# Substitutions in a minibinder against a C1q domain-containing protein

The target was a C1q domain-containing protein from Euteleostomi.

Target sequence: MYFYHFDPARSIFVAPRKGVYSFSFHVVKVYNRQTIQVSLVLNGWPVISAFAGDQDVTREAATNAGLVMMERGDKVYLKLERGNLMGGWKYSTFSGFLVFPL

Starting binder: SEEEYIIEIPEEDAKSIEDVIAALAEEDPEAAEALAEAAAVNPVPFELIEYFFGRAVMPSEEGVVIYDFYFDREGGKIHVRVIRR

A model of the two together, with the target as the first chain:
């Protein structure tokens, strides 16, 4: 098991084996009217994105999920493309699991 | 500061992620709630639990506390590594 699958400064997952992985994220912003845009990034390229930004509300979430084929050593992380989480981000989640090995 | 511990659950005592959450709750109810949040949208195949990872950002009085979860399967036991940041 590789403890460094997640970088504390960044949510980085490194695939320990080739396979199809399922990823989900739910990035909550509170007390913040700015638009956020979040991408799940595979080896530097955004592959799944979500957007939250209603000027009339201060609590929204950018949520998405998808299946990603990964080679051993491939890296997936979340990237905040736009906006900030300065008002808080409690109950945000990021997770993944192997659906089937290849 | 970062805190880290491992719980070990005999494989005969857990057949699902919910069983793991229940076992964790006996030791650390807050971590168990965080694991439930991290796993809620991913119906994890329990036979592949060692490849699950999760992070949940939980409320605290000073802001947030972050829980990271790693799983391993070894020696007839499920190992749950819990990291609290």
């Amino acid at each position: 098991m590789y403890f460094y699958h997640f970088d504390p400064a960044r949510s980085i997952f490194v695939a320990p084996r080739k396979g199809v992985y399922s990823f989900s994220f739910h990035v909550v912003k509170v007390y913040n009217r700015q638009t956020i845009q979040v991408s799940l990034v595979l080896n530097g390229w955004p592959v799944i994105s979500a957007f939250a930004g209603d000027q009339d509300v201060t609590r929204e979430a950018a949520t998405n999920a998808g299946l990603v084929m990964m080679e051993r050593g491939d890296k997936v992380y979340l990237k905040l493309e736009r906006g900030n989480l300065m008002g808080g981000w409690k109950y945000s989640t990021f997770s993944g699991f192997l659906v089937f090995p290849l | 500061s970062e805190e880290e511990y491992i719980i070990e659950i005999p494989e005969e005592d857990a057949k699902s992620i919910e069983d793991v959450i229940a076992a964790l709750a006996e030791e650390d109810p807050e971590a168990a709630e965080a694991l439930a949040e991290a796993a809620a949208v991913n119906p994890v195949p329990f036979e592949l639990i060692e490849y699950f990872f999760g992070r949940a950002v939980m409320p605290s009085e000073e802001g947030v506390v972050i829980y990271d979860f790693y799983f391993d399967r070894e020696g007839g036991k499920i190992h749950v590594r819990v990291i609290r940041r």

All structures here were modelled, and every effect on binding is a prediction, not a measurement.

## Design 1: P45->A and F53->D

In the starting binder, P45->A and F53->D greatly loosened predicted binding. Loop residue P45 had touched target F97. F53, on strand 2, had nestled among target F6, F13, F23 and F94, its backbone hydrogen-bonded to G96. The variant could not be placed reliably, perhaps because a charge is costly among aromatic rings.

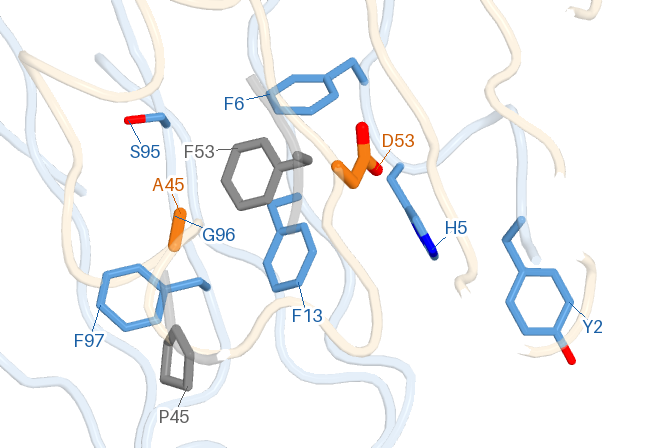
F53->D and P45->A overlaid on the earlier pose, with old side chains gray, new ones orange and target residues, including F13 and F97, blue. Each close-up shows one of several predicted models, with close polar atoms joined by dashes; some don't hold up in repeat predictions, and the text doesn't count them.

## Design 2: F53->Q and Y70->L

With F53->Q and Y70->L, modelled engagement faded sharply, leaving no dependable pose. Y70, on strand 3, had leaned against target F3 and F6, so both substitutions removed rings from an aromatic surface.

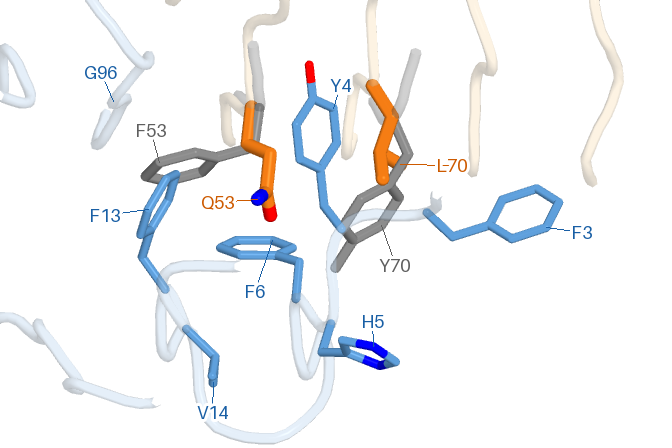
F53->Q and Y70->L near target F3, F6 and F13.

## Design 3: V64->P and F71->L

Once V64->P and F71->L were in strand 3, predicted affinity was lower. Position 64 lost its contact with target K90, while 71 had no steady partner before or after. The binder shifted, gaining a salt bridge from E50 to target R17 but losing N42's hydrogen bond to target S95. Proline may have distorted the strand.

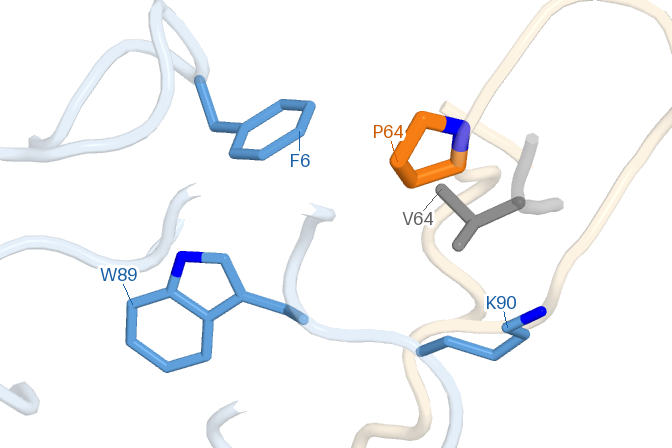
V64->P beside target W89 and K90.

## Design 4: Y51->A and F71->L

The Y51->A, F71->L variant showed greatly reduced binding in the model, and its position was uncertain. Loop residue Y51 had rested on target P16, R17 and L98, a surface alanine is probably too small to cover.

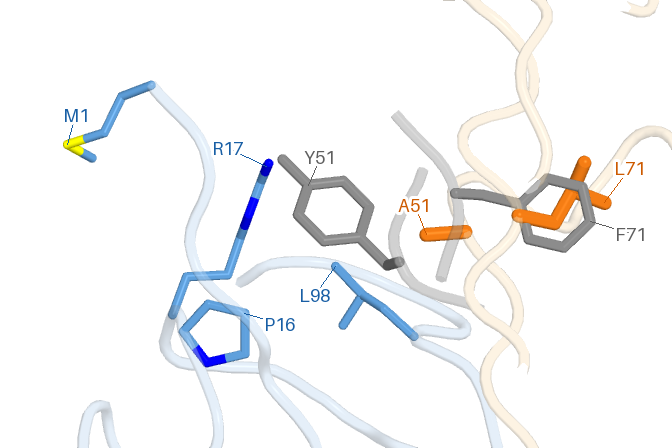
Y51->A and F71->L with target P16, R17 and L98.

## Design 5: F52->E and G54->I

Introduced into strand 2, F52->E and G54->I severely loosened predicted binding. F52 had lain against target S95 and F97, while G54 grazed target F94 and S95. No clear arrangement emerged. Either the new charge or the extra bulk could have disturbed the paired strands.

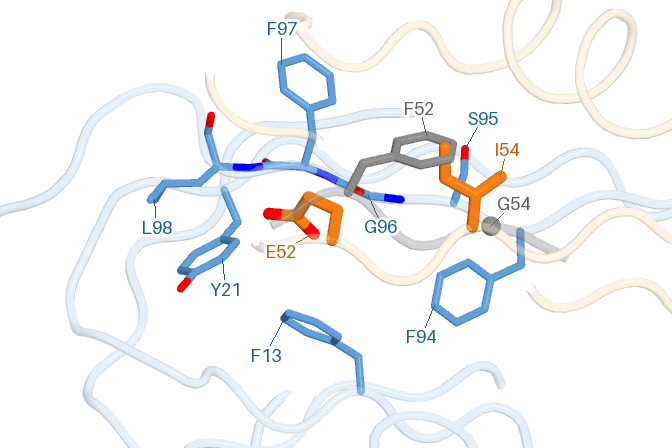
F52->E and G54->I overlaid on the earlier pose near target F94, S95 and F97.

## Design 6: V41->K and D68->N

With V41->K and D68->N, modelled engagement intensified. V41, on helix 2, had only brushed target S24. K41 hydrogen-bonded to it through the backbone and lay against target H26, plausibly helped by lysine's longer reach. Position 68, on strand 3, made no steady contact either way, though its contribution cannot be excluded.

Binder N42 and L48 gained contacts with target S24 and F97, respectively, while binder A38 lost its hydrogen bond to target S95. Both substitutions were carried forward.

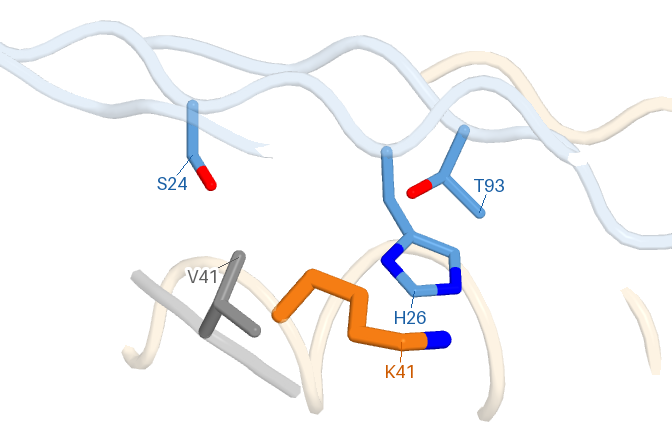
V41->K beside target S24, H26 and T93.

## Design 7: N42->S and Y51->E

Once N42->S and Y51->E were added to design 6, predicted affinity was much lower, with no trustworthy pose. Loop residue N42 had hydrogen-bonded to target S22 and S95, which the shorter serine may not bridge. Glutamate also seems a poor replacement for Y51 against the target's nonpolar L98.

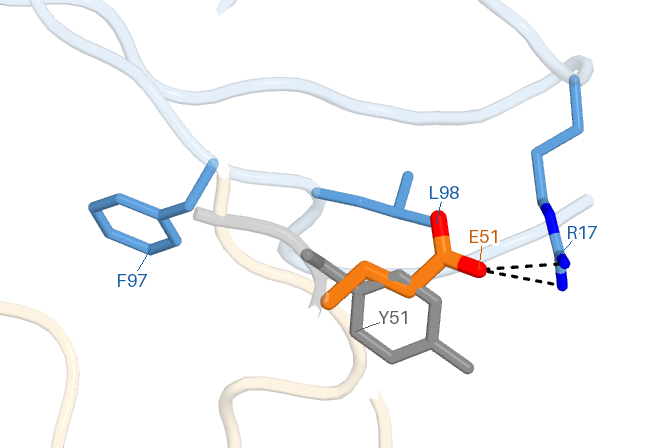
Y51->E near target R17, F97 and L98.

## Design 8: P45->V and V57->M

The P45->V, V57->M variant showed far weaker computed binding and no settled position. P45 had touched target F97. V57, on strand 2, had contacted target W89 and K90 and paired with the backbone of target Y91 and S92. Losing proline's rigidity or valine's preference for strands may have mattered.

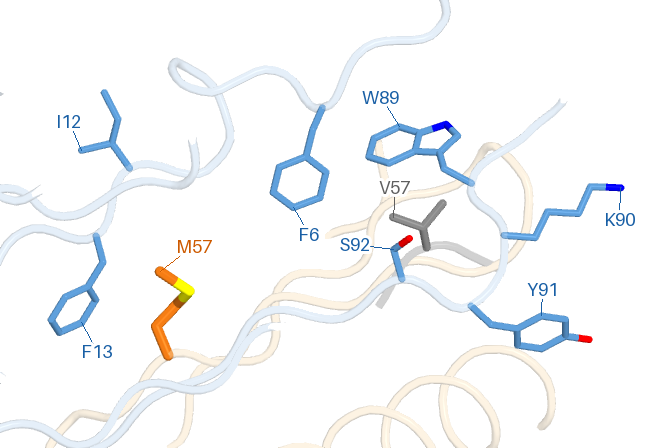
V57->M overlaid on the earlier pose near target W89, K90 and S92.

## Design 9: V57->T and R81->Q

Engineered into the best design so far, V57->T and R81->Q tightened predicted binding, and both were kept. Threonine, branched like valine but polar, retained the backbone bond to target S92 while giving up valine's other contacts. On strand 4, Q81 skimmed target Y2, where R81 had lacked a steady partner. These contacts do not explain the gain.

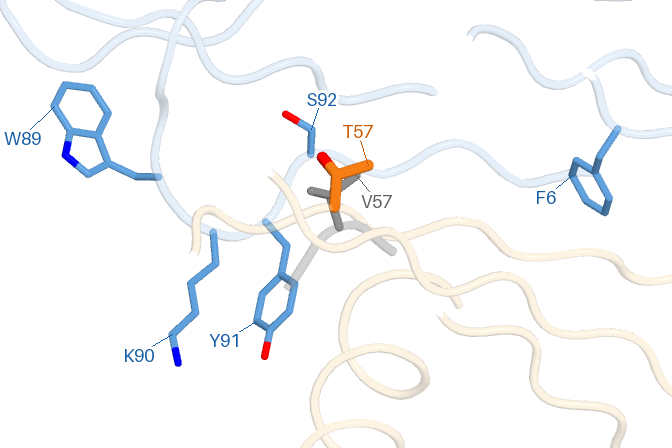
V57->T beside target W89, K90, Y91 and S92.

## Design 10: R55->Q and T57->V

With R55->Q and T57->V, modelled engagement fell far below that of design 9. On strand 2, Q55 kept arginine's hydrogen bonds to target S11 and F94 but leaned on target F6 instead of those residues. V57 recovered its earlier contacts. The binder shifted, however, separating its E37 from target Y91 and its L48 from target F97, which may have outweighed the recovery.

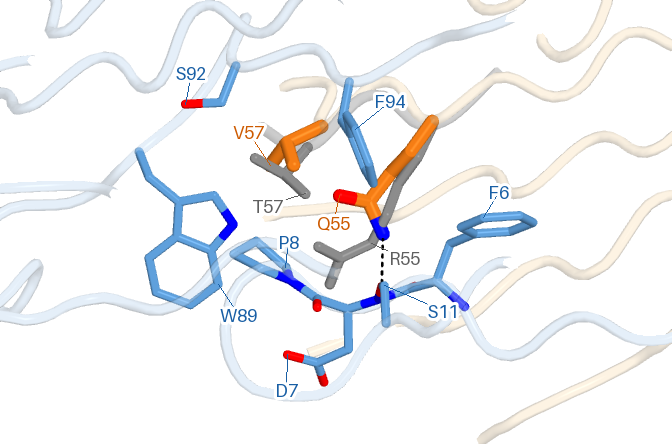
R55->Q and T57->V near target F6, S11, W89 and F94.

## Design 11: K41->D and V44->N

Once K41->D and V44->N were in the sequence, expected affinity was far lower and the pose unreliable. K41 had lain along target H26, and loop residue V44 against target F97. Short, polar replacements probably suited these rings less well.

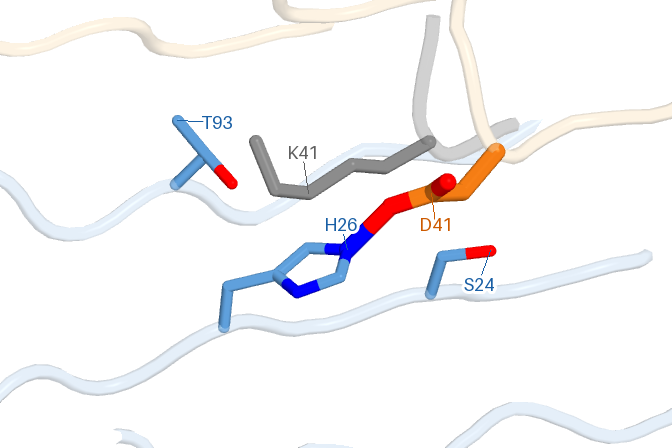
K41->D beside target S24 and H26.

## Design 12: I83->A and R85->M

The I83->A, R85->M variant showed sharply reduced predicted binding. On strand 4, I83 had touched target Y2, while R85 had no steady contact. Both replacements met target P8 in a shifted pose. Binder K41 and N42 lost their hydrogen bonds to target S24 and S22, a possible cost despite a new salt bridge from binder E50 to target R17.

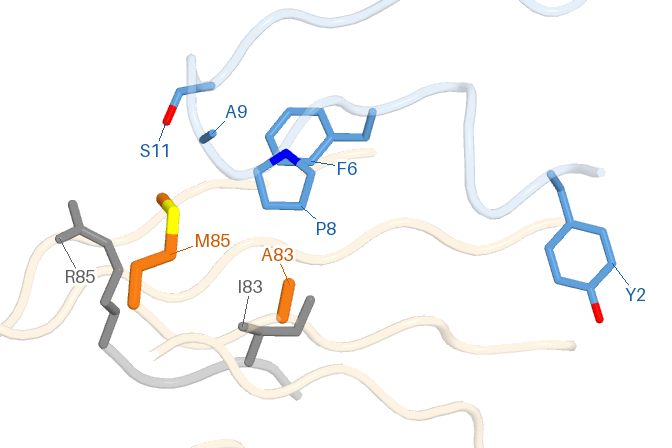
I83->A and R85->M near target Y2 and P8.

## Design 13: L48->G and P59->D

Built into the best design so far, L48->G and P59->D greatly loosened modelled binding, leaving no convincing placement. Loop residue L48 had covered target F97 and V99, and P59, on strand 2, had met target G88 and K90. Both substitutions removed nonpolar surface and probably added flexibility.

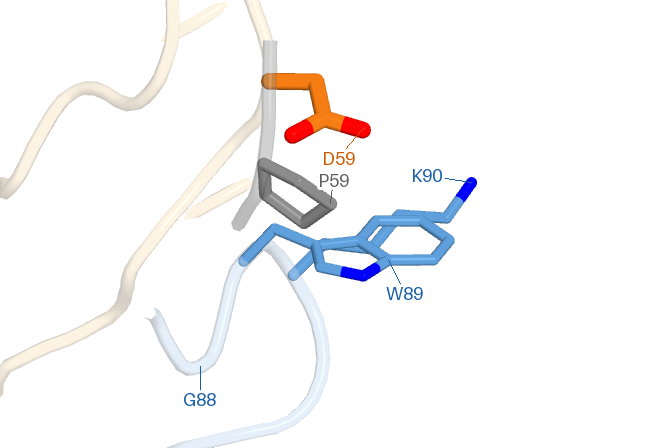
P59->D beside target G88, W89 and K90.

## Design 14: F53->N and R85->M

With F53->N and R85->M, predicted engagement faded steeply and the pose became uncertain. R85 had no steady contact to lose, so the likelier cause was putting a small amide where F53 had met target F13, F23 and F94.

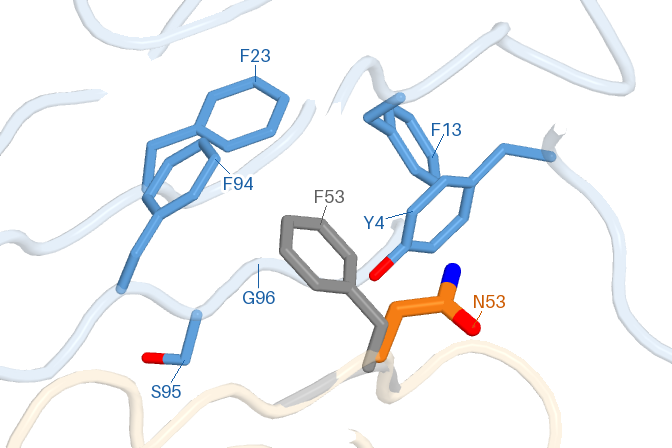
F53->N overlaid on the earlier pose among target F13, F23 and F94.

## Design 15: N42->S and Q81->K

Once N42->S and Q81->K were in place, computed affinity was much lower, without a reliable complex. Q81 had only grazed target Y2, whereas N42 had hydrogen-bonded to both side chain and backbone of target S22 and S95. Serine's hydroxyl probably could not reproduce that network.

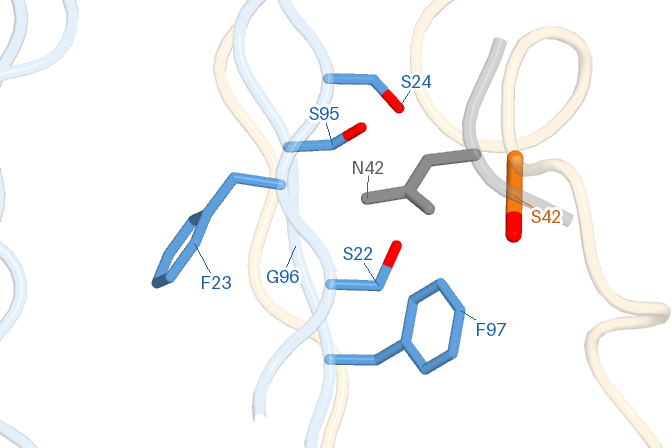
N42->S near target S22, S24 and S95.

## Design 16: N42->Y and L48->F

The N42->Y, L48->F variant showed greatly reduced binding in the model and could not be positioned with confidence. Both original residues had touched target F97. Larger rings may have crowded that area, and tyrosine lacks the amide that had linked the target's serines.

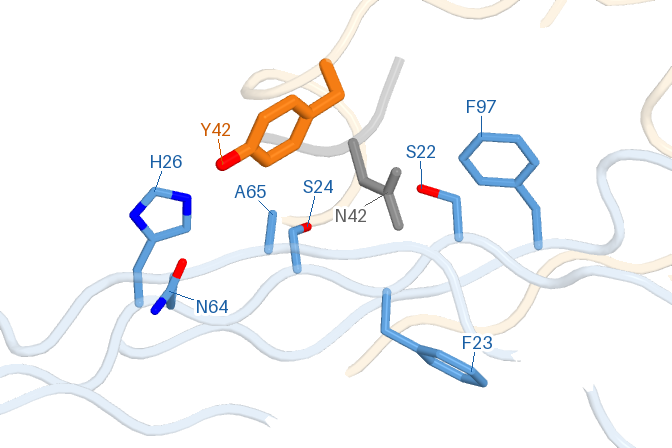
N42->Y near target S22, S24 and F97.

## Design 17: F53->T and N68->S

Added to the best design so far, F53->T and N68->S severely loosened predicted binding, with no credible pose. N68 had merely brushed target Y4. The more probable problem was that threonine could not fill F53's place among the target's phenylalanines.

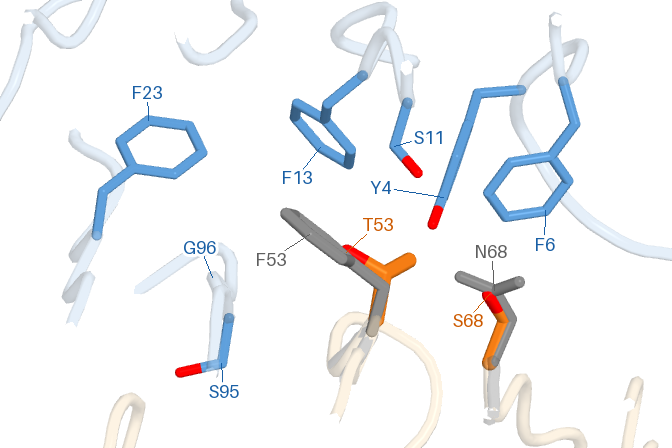
F53->T and N68->S overlaid on the earlier pose near target Y4, F13 and F23.

## The final binder and what the predictions favor

Design 9 was the best overall. Carrying V41->K, V57->T, D68->N and R81->Q, it was predicted to bind far better than the start, with a confidently modelled interface.

Final sequence: SEEEYIIEIPEEDAKSIEDVIAALAEEDPEAAEALAEAAAKNPVPFELIEYFFGRATMPSEEGVVIYNFYFDREGGKIHVQVIRR

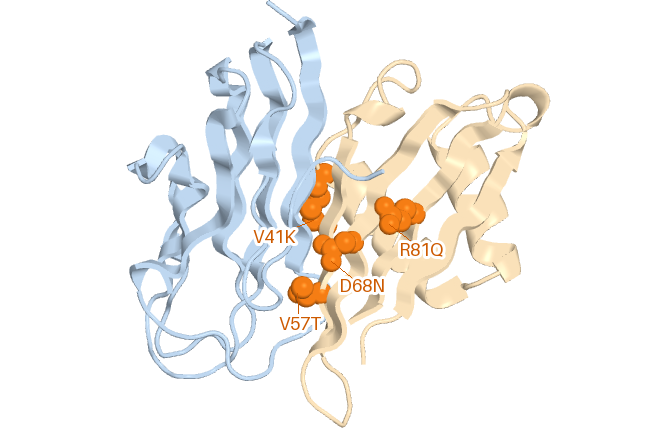
The final complex, with the target pale blue, the binder pale orange and side chains that differ from the start as orange spheres.

The predictions favor a binder strand that pairs its backbone with target S92, F94 and G96, here through T57, R55 and F53. Along it, they favor an aromatic ring at 53 against target F13, F23 and F94, arginine at 55 and a small branched residue at 57.

They also favor asparagine at binder position 42, bridging target S22 and S95, and a long side chain at 41 against target H26. Target F97 is best surrounded by nonpolar residues, here V44, P45, L48 and F52, with binder Y51 covering target L98.

Because substitutions came in pairs, each preference is an inference. The predictions argue against polar replacements at 53, shrinking or enlarging 42, putting acids in place of packing residues, and proline at 64. Even peripheral changes, such as those at 83 and 85, deserve care, since they can shift the whole binder.